# Shaping a nanobody against a lipocalin-like protein

The target is a lipocalin-like domain-containing protein from Sphingomonadales.

Target sequence: MKNLAIFTAVTAIAATSVLHAEAISASAAGVWTQSSSGKELVLVPRIKLQPNVGVSYGTSLGGTAGYGSPTRTTIVTEPASMQVARSMTLEIGKDGRFTWKIAKRHAEKEGCSMTTTQVKHGRVSQEGGKTIFAVENGTESFESSCGRQGGSKLAQTSEQYDVQIGGGRMVLQSGATRWTFLRG

Starting nanobody, numbered sequentially along the chain: EVQLLESGGGEVQPGGSLRLSCAASGFTVSGYHMSWYRQAPGKQREWVSVILKDGSAFYAESVKGRFTISRDNAKNTLYLQMSSLRAEDTAVYYCVRPFGYSLFLDSFFGSYWGQGTLVTVKP

Predicted complex (target, then binder):
Amino acid sequence: MKNLAIFTAVTAIAATSVLHAEAISASAAGVWTQSSSGKELVLVPRIKLQPNVGVSYGTSLGGTAGYGSPTRTTIVTEPASMQVARSMTLEIGKDGRFTWKIAKRHAEKEGCSMTTTQVKHGRVSQEGGKTIFAVENGTESFESSCGRQGGSKLAQTSEQYDVQIGGGRMVLQSGATRWTFLRG
Amino acid sequence: EVQLLESGGGEVQPGGSLRLSCAASGFTVSGYHMSWYRQAPGKQREWVSVILKDGSAFYAESVKGRFTISRDNAKNTLYLQMSSLRAEDTAVYYCVRPFGYSLFLDSFFGSYWGQGTLVTVKP
Repeated sequence: MKNLAIFTAVTAIAATSVLHAEAISASAAGVWTQSSSGKELVLVPRIKLQPNVGVSYGTSLGGTAGYGSPTRTTIVTEPASMQVARSMTLEIGKDGRFTWKIAKRHAEKEGCSMTTTQVKHGRVSQEGGKTIFAVENGTESFESSCGRQGGSKLAQTSEQYDVQIGGGRMVLQSGATRWTFLRG
Repeated sequence: EVQLLESGGGEVQPGGSLRLSCAASGFTVSGYHMSWYRQAPGKQREWVSVILKDGSAFYAESVKGRFTISRDNAKNTLYLQMSSLRAEDTAVYYCVRPFGYSLFLDSFFGSYWGQGTLVTVKP
């Protein structure tokens, strides 16, 4: 009795996608997008009841004198796992200048949503096999659908990634994180 | 320029201790929420701990009671004191400043990362 196993010899053609390192600015030029959703740890305001301690009943009793609630409502910021909708647009010019927009949106409270947007500008270059995004300026802002908003300027910094480009995809990898962008 | 430089990783026996440091420049650590993340071989990154601007600290359940996050404002340095280390704590540990002023602790987009420091807990 002989079971003849059909072995398909798959010739592994080591087709090394040549990284377009020499032409990395040229092959990297264009508009790259990414969108996704998933749970992320975010800081959220939470309403808590707390005792009215340390408030004096006329100074000697450590409580509110004569009336008032024994508790009060406070807002405390705590980490929470929230569903976050994310999008990025990374525009790289042939001259090596870039604009990187990142937007995140999650539920806040009572039907409100929070949107945080970061826009980074600078130059991209290569050094020692790493791709360097030198952030020269930018802004970070937030806007709640319930009226809160704010923003600030970003500090200058450098962000290093391993970058692979091919098949209409750009993959950025930095330590713990891997992002895949699509051209267009 | 914002920079985060981790140090203090190394090899350690189970039950041992290490203190990780993250020297920050270009900003004041006490003005921001600051986090530690880690990535074990073959696993996705995971959040480890955060210290908020007000000094409150929070921990992942897997490290609670064993790790302590702190900062030294005079040295502009974030710390992670790790004790009772286990083999599953083996990972590259990253110092992270989330989104500058943001309410986000997330490290994926627009956060500032250090280069990481390797902690190996020998079996």

The structures and binding effects described here may be plausible, but all are computed and none is measured.

## CDR3 and the CDR2 flank

The first design makes Y101T/F109P in the binder's CDR3. Tyr101 lies against target Glu140, Ser141, Phe142 and Gly151, and Phe109 against target Arg86, Met88, Ile102, Lys104 and Trp179. The predicted effect is neutral, so the starting nanobody remains the running best. In a shifted pose, Thr101 only grazes the target, while Pro109 meets target Met88, Trp100 and Trp179. Either both aromatic rings are dispensable, or a gain offsets a loss.

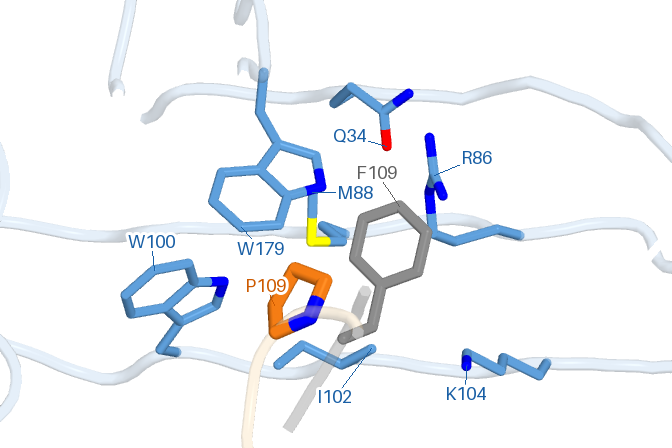
F109P, with the old side chain gray, the new one orange and target residues, including Met88, Trp100 and Trp179, blue. Throughout, dashed lines are the polar contacts of just the one model drawn; the text follows the consensus of the predictions, so the two can differ.

Next comes F58W/G100V. Phe58, in CDR2, rests on target Pro79, and Gly100 brushes target Glu140. Predicted binding is essentially unchanged. Trp58 reaches target Glu78 as well as Pro79, and Val100 finds no lasting partner, so the added bulk seems to buy little.

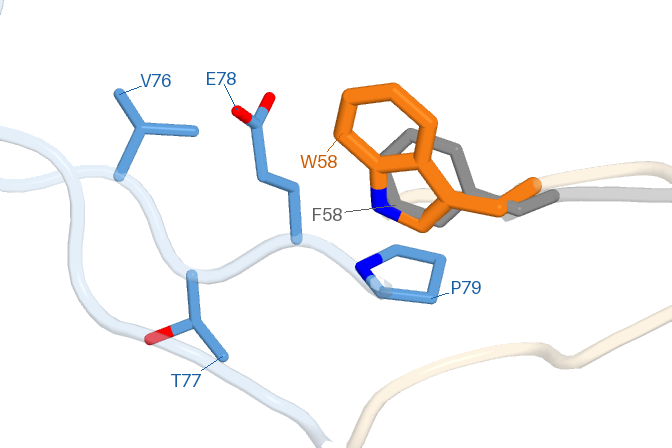
F58W beside target Thr77, Glu78 and Pro79.

F104R/F108L replaces two CDR3 rings. Binder Phe104 sits among target Val42, Lys104, His106 and Thr116, while Phe108 touches target Thr177. Here the predicted effect is negative. The nanobody cannot be placed reliably, so its new contacts are unknown. Arginine may be unwelcome beside the target's positive Lys104, though either mutation could be responsible.

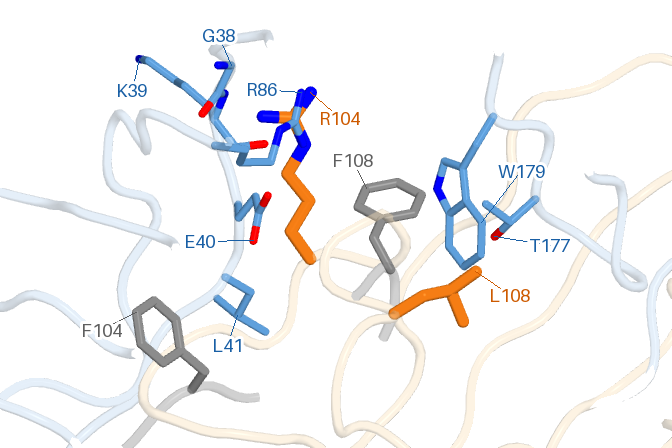
F104R/F108L laid onto the earlier pose, near target Glu40, Arg86, Thr177 and Trp179.

F58W/L105I changes two residues that share target Pro79. Leu105 also touches target Leu41 and Leu43, and pairs its backbone with that of Leu41. The pair has a neutral predicted effect. Although the pose moves, Ile105 keeps all these contacts and Trp58 again adds target Glu78. This nonpolar patch apparently accepts either branched side chain.

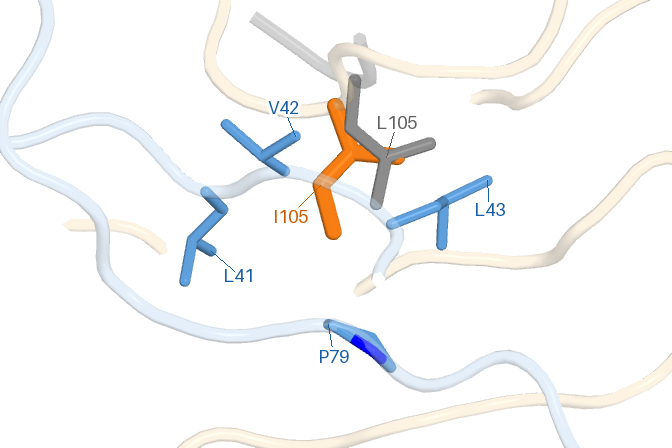
L105I with target Leu41, Val42, Leu43 and Pro79.

F104W/D106R enlarges the ring beside target Val42 and His106 and reverses the charge of Asp106, which presses against the similarly negative target Glu40. The predicted effect is negative, and no trustworthy pose emerges. Offering the glutamate an opposite charge is not sufficient in this combination, and there are no contacts to show why.

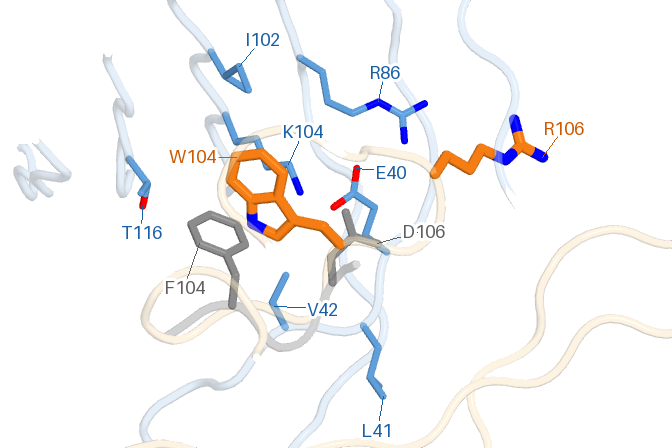
F104W/D106R superimposed on the earlier pose, with target Glu40, Val42 and Lys104.

## The CDR3 return and the patch around target Trp179

F109L/Y112N shrinks Phe109, which covers target Met88, Ile102 and Trp179, and Tyr112, which rests on target Thr157 and hydrogen-bonds to the backbone of target Ala155. The predicted effect comes out neutral. Both new residues only skim the target, the pose shifts, and binder Leu103 and Leu105 lose their backbone bonds to it. The contacts do not explain why these losses cost so little.

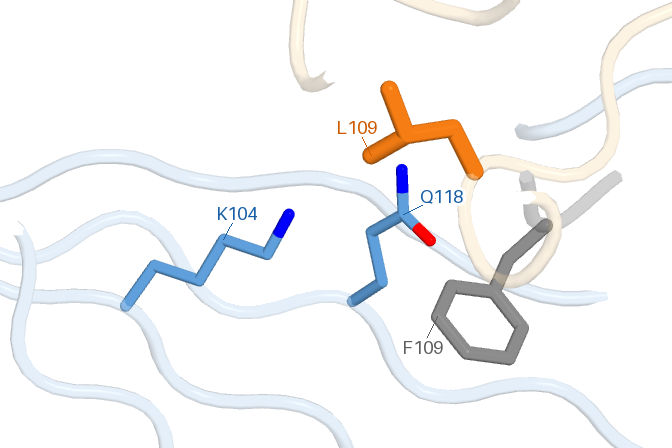
F109L near target Lys104 and Gln118, with the old binder laid onto the new pose.

D106G/F109P removes the acid next to target Glu40 and puts proline in place of the ring on target Met88 and Trp179. The predicted effect is strongly positive, and this design becomes the running best.

The pose shifts, leaving Gly106 without a stable contact. Pro109 nestles among target Met88, Trp100, Ile102 and Trp179, and its backbone hydrogen-bonds to target Lys120. Binder Phe99 gains a backbone bond to target Gln118 and packing against target Lys120 and Leu154. Relief of charge repulsion, with a flexible glycine and a compact proline, plausibly lets the loop seat better. F109P was neutral alongside Y101T, and neither mutation is tested alone, so the credit belongs to the pair.

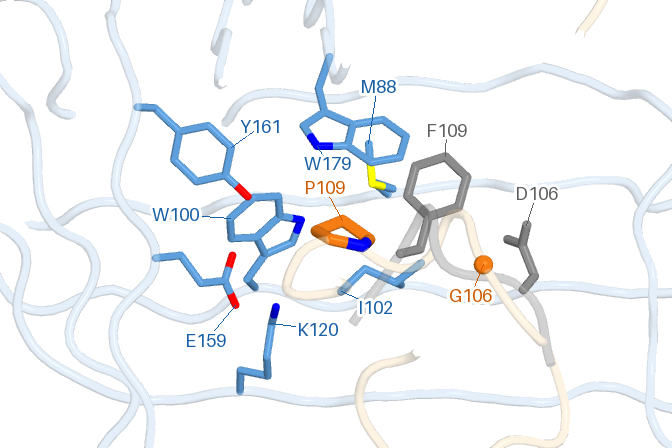
D106G/F109P with target Met88, Trp100, Ile102, Lys120 and Trp179.

On this background, L103R/P109G changes Leu103, which lies on target Leu43 and pairs backbones with it, and the proline in the nonpolar patch. A large negative effect is predicted. Arg103 preserves both interactions with Leu43, whereas Gly109 keeps only the bond to target Lys120. Binder Phe99 and Tyr101 also lose backbone bonds. Losing the proline's packing and rigidity is a likely cause, though arginine may contribute.

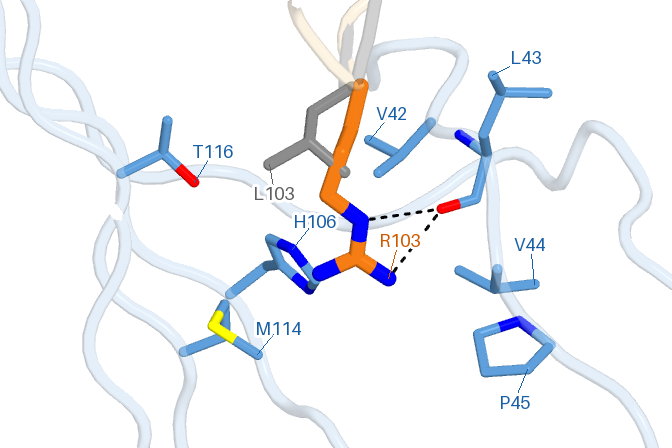
L103R near target Leu43, His106 and Met114.

Y101A/P109Y trims Tyr101, which now touches target Ser152 and bonds through its backbone to target Glu140, and enlarges the residue beside target Met88 and Trp100. The predicted effect is strongly negative. The pose changes, Ala101 loses its hold, and Tyr109 lies on target Thr177 and Trp179 without the bond to Lys120. Tyrosine may be too large for the seat that proline occupies.

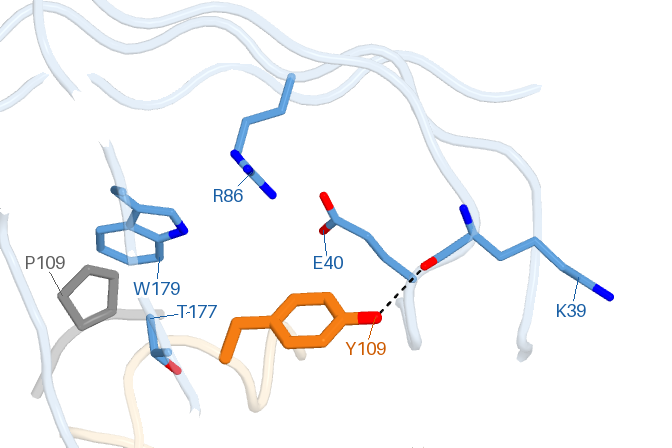
P109Y near target Arg86, Thr177 and Trp179, with the old binder overlaid on the new pose.

## CDR3 across the target's strands

In F104R/Y112H, the outgoing phenylalanine contacts target Glu40, Val42, Val84, Lys104, His106 and Thr116, and the tyrosine hydrogen-bonds to target Thr157. This design has a negative predicted effect. Arg104 retains only Thr116, now with a hydrogen bond, and His112 hardly reaches Thr157. The new polar bond probably cannot repay the lost packing and the lost tyrosine bond.

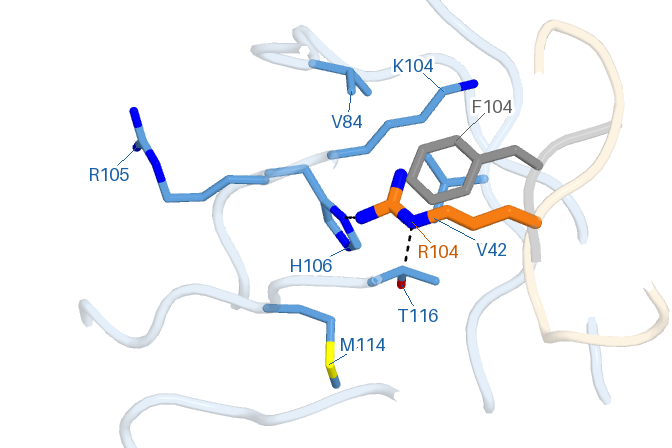
F104R among target Val42, Val84, His106 and Thr116.

Y101S/F104Y takes away the ring on target Ser152 and adds a hydroxyl to the ring beside target His106. The predicted effect is positive, and both mutations join the running best. Ser101 keeps the backbone bond to target Glu140. Tyr104 still lies against target Val42, Val84, Lys104 and Thr116, and now hydrogen-bonds to His106. Adding a polar bond while keeping most of the ring's packing is a reasonable explanation, although the serine's share is unknown.

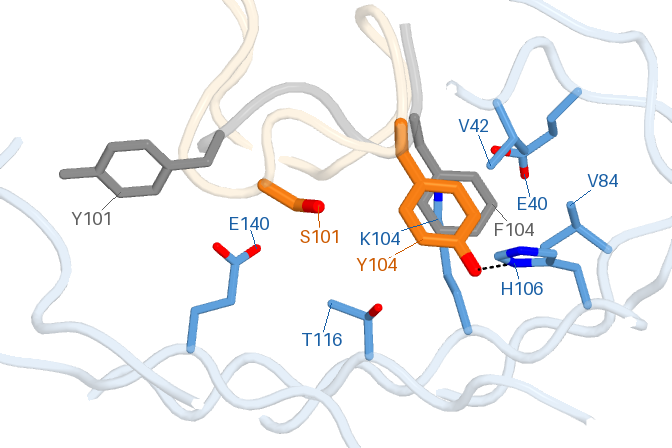
Y101S/F104Y with target Val42, Val84, His106 and Glu140.

F99S/S107P alters Phe99, which spans target Gln118, Lys120, Leu154 and Thr157, and Ser107, which hydrogen-bonds to target Glu40 and Lys104. Together they have a negative predicted effect. Ser99 makes no consistent contact. Pro107 keeps a backbone bond to target Lys104 and touches target Trp179, but has no hydroxyl for the charged pair. Either loss could account for the result.

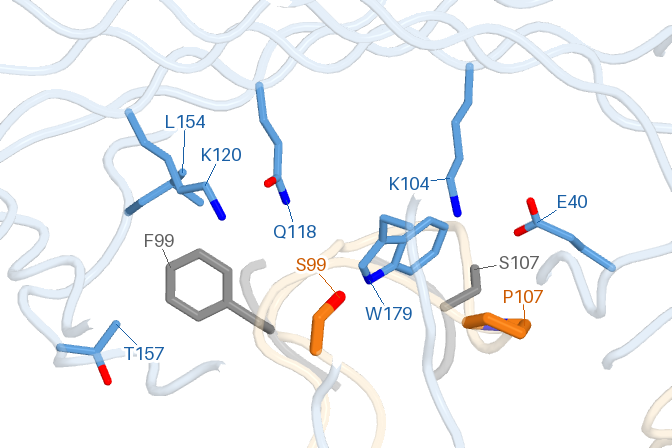
F99S/S107P with target Glu40, Lys104, Gln118, Lys120 and Leu154.

## CDR2 and the strand around target Leu43

K53A/F58H changes two CDR2 residues: Lys53 has no regular target partner, and Phe58 leans on target Glu78 and Pro79. A positive effect is predicted, making this the running best. Ala53 stays out of contact and His58 keeps the same neighbours. Binder Leu52 gains target Thr77, while some CDR3 contacts lapse, including the backbone bond between binder Leu105 and target Leu41. These changes offer no clear reason for the gain.

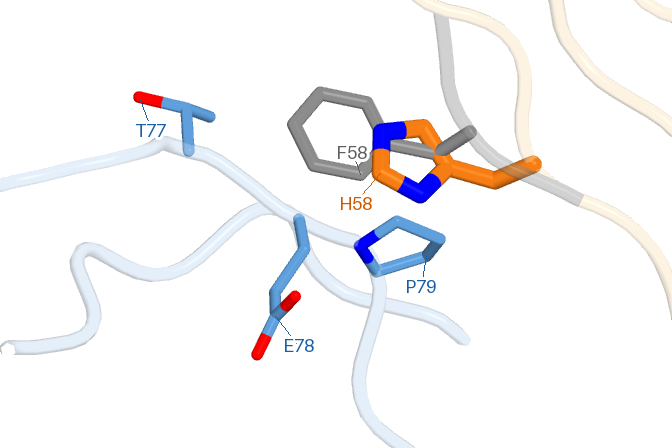
F58H against target Thr77, Glu78 and Pro79.

G100S/L103T places small polar side chains at Gly100, which lightly touches target Gln118, Glu140 and Leu154, and at Leu103, which covers target Leu43. The predicted effect is negative and large. Thr103 keeps the backbone pairing but loses the packing, and Ser100 makes no lasting contact. Binder Phe99 also loses its bond to target Gln118 and its contact with Lys120. Threonine may be too short, or serine may disturb the loop.

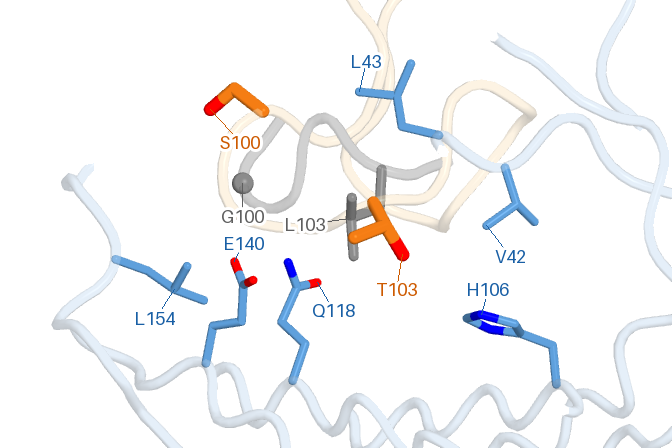
G100S/L103T with target Leu43, Gln118, Glu140 and Leu154.

L103R/F108D introduces charges in place of the leucine on target Leu43 and of Phe108, now settled against target Ile102, Lys104, Thr116 and Gln118. The effect is predicted to be negative. Arg103 holds the backbone bond and turns toward target Met114 and Phe142. Asp108 forms salt bridges with target Arg86 and Lys104 but approaches target Glu40. Repulsion and lost aromatic packing probably outweigh the bridges.

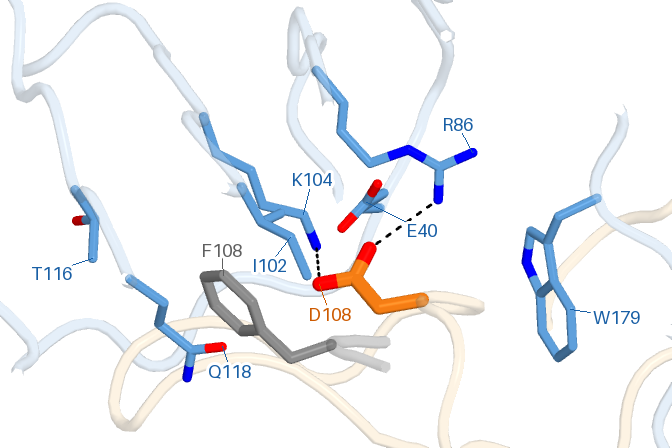
F108D among target Glu40, Arg86, Ile102 and Lys104.

L52T/Y104W replaces Leu52, which bridges target Leu43 and Thr77, and the tyrosine bonded to target His106. A strongly negative effect is predicted. Thr52 touches only Thr77, and Trp104 fills the tyrosine's site without bonding to His106. Binder Leu103 also slips off Leu43, and binder Ser107 loses its side-chain bonds to target Glu40 and Lys104. Uncovering the target's nonpolar Leu43 may be much of the cost.

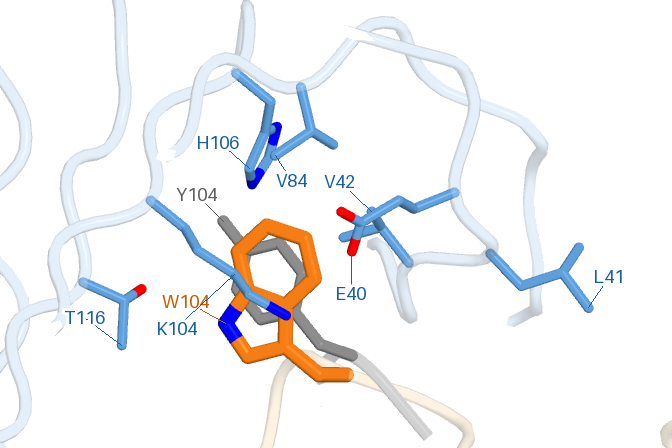
Y104W with target Val42, Val84, Lys104 and His106.

L103W/Y104W puts tryptophan in place of both the leucine on target Leu43 and the tyrosine at target His106. This time the predicted effect is neutral, and the running best stays. Trp103 keeps the backbone pairing and reaches target Phe142, while Trp104 occupies the usual site and hydrogen-bonds to target Thr116. Tryptophan can therefore fit at binder position 104, which casts suspicion on L52T in the previous design without isolating it.

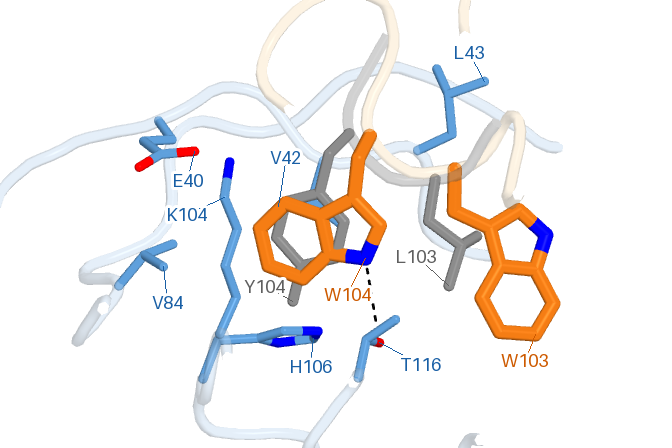
L103W/Y104W with target Val42, Leu43, His106 and Thr116.

## The base of CDR3

G110R/Y112N changes Gly110, in glancing contact with target Lys120, Glu159 and Tyr161, and Tyr112, which hydrogen-bonds to target Thr157. The predicted effect is strongly negative, with no dependable pose. Y112N was tolerated in an earlier combination, so arginine is the likelier cause, perhaps through crowding or repulsion from Lys120. That earlier design sat differently, however, which weakens the comparison.

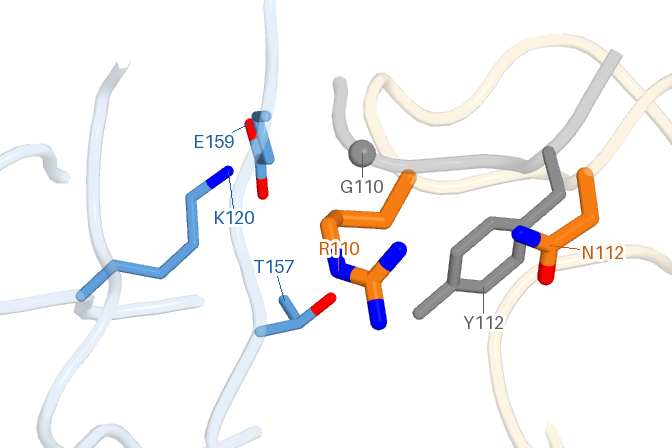
G110R/Y112N laid onto the earlier pose, beside target Lys120, Thr157 and Glu159.

## The whole interface

The best design overall carries K53A/F58H/Y101S/F104Y/D106G/F109P. Relative to the start, the predicted effect is strongly positive, and the interface is modelled with confidence.

Its sequence: EVQLLESGGGEVQPGGSLRLSCAASGFTVSGYHMSWYRQAPGKQREWVSVILADGSAHYAESVKGRFTISRDNAKNTLYLQMSSLRAEDTAVYYCVRPFGSSLYLGSFPGSYWGQGTLVTVKP

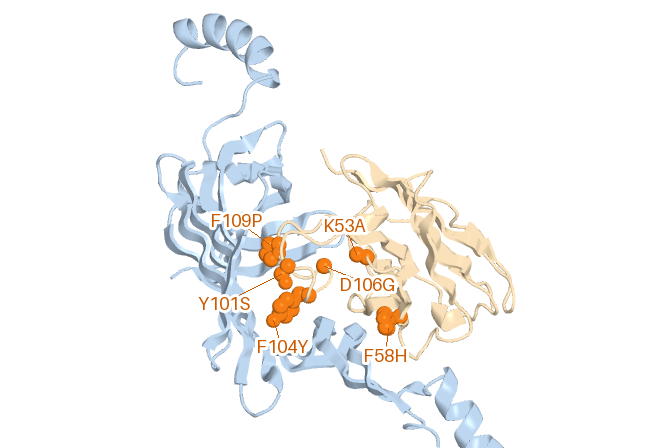
The whole final complex, with the target pale blue, the binder pale orange and side chains that differ from the start as orange spheres.

The predictions favor a binder that lays CDR3 across the target's strands. Compact Pro109 suits the patch of target Met88, Trp100, Ile102 and Trp179, in combination with glycine at binder position 106. Binder position 104 favors an aromatic ring, with tyrosine adding a bond to target His106. Binder Phe99 and Phe108 supply broad packing, while Leu52, Leu103 and Leu105 cover target Leu43, and His58 rests on target Glu78 and Pro79.

Hydrogen bonds complete the modelled interface: binder Ser107 to target Glu40 and Lys104, binder Tyr112 to target Thr157, and the backbones of binder Ser101 and Leu103 to target Glu140 and Leu43, respectively. Framework residues Arg45, Tyr94 and Trp113 meet target Ala176, though their importance is untested.

Because the mutations come in pairs, what to avoid is inferred. The predictions disfavor acids near target Glu40, arginine at binder positions 103, 104 or 110, glycine or tyrosine in place of Pro109, and small polar replacements for Leu52, Phe99 or Leu103. Overall, they favor polar bonds that add to nonpolar packing over those that replace it.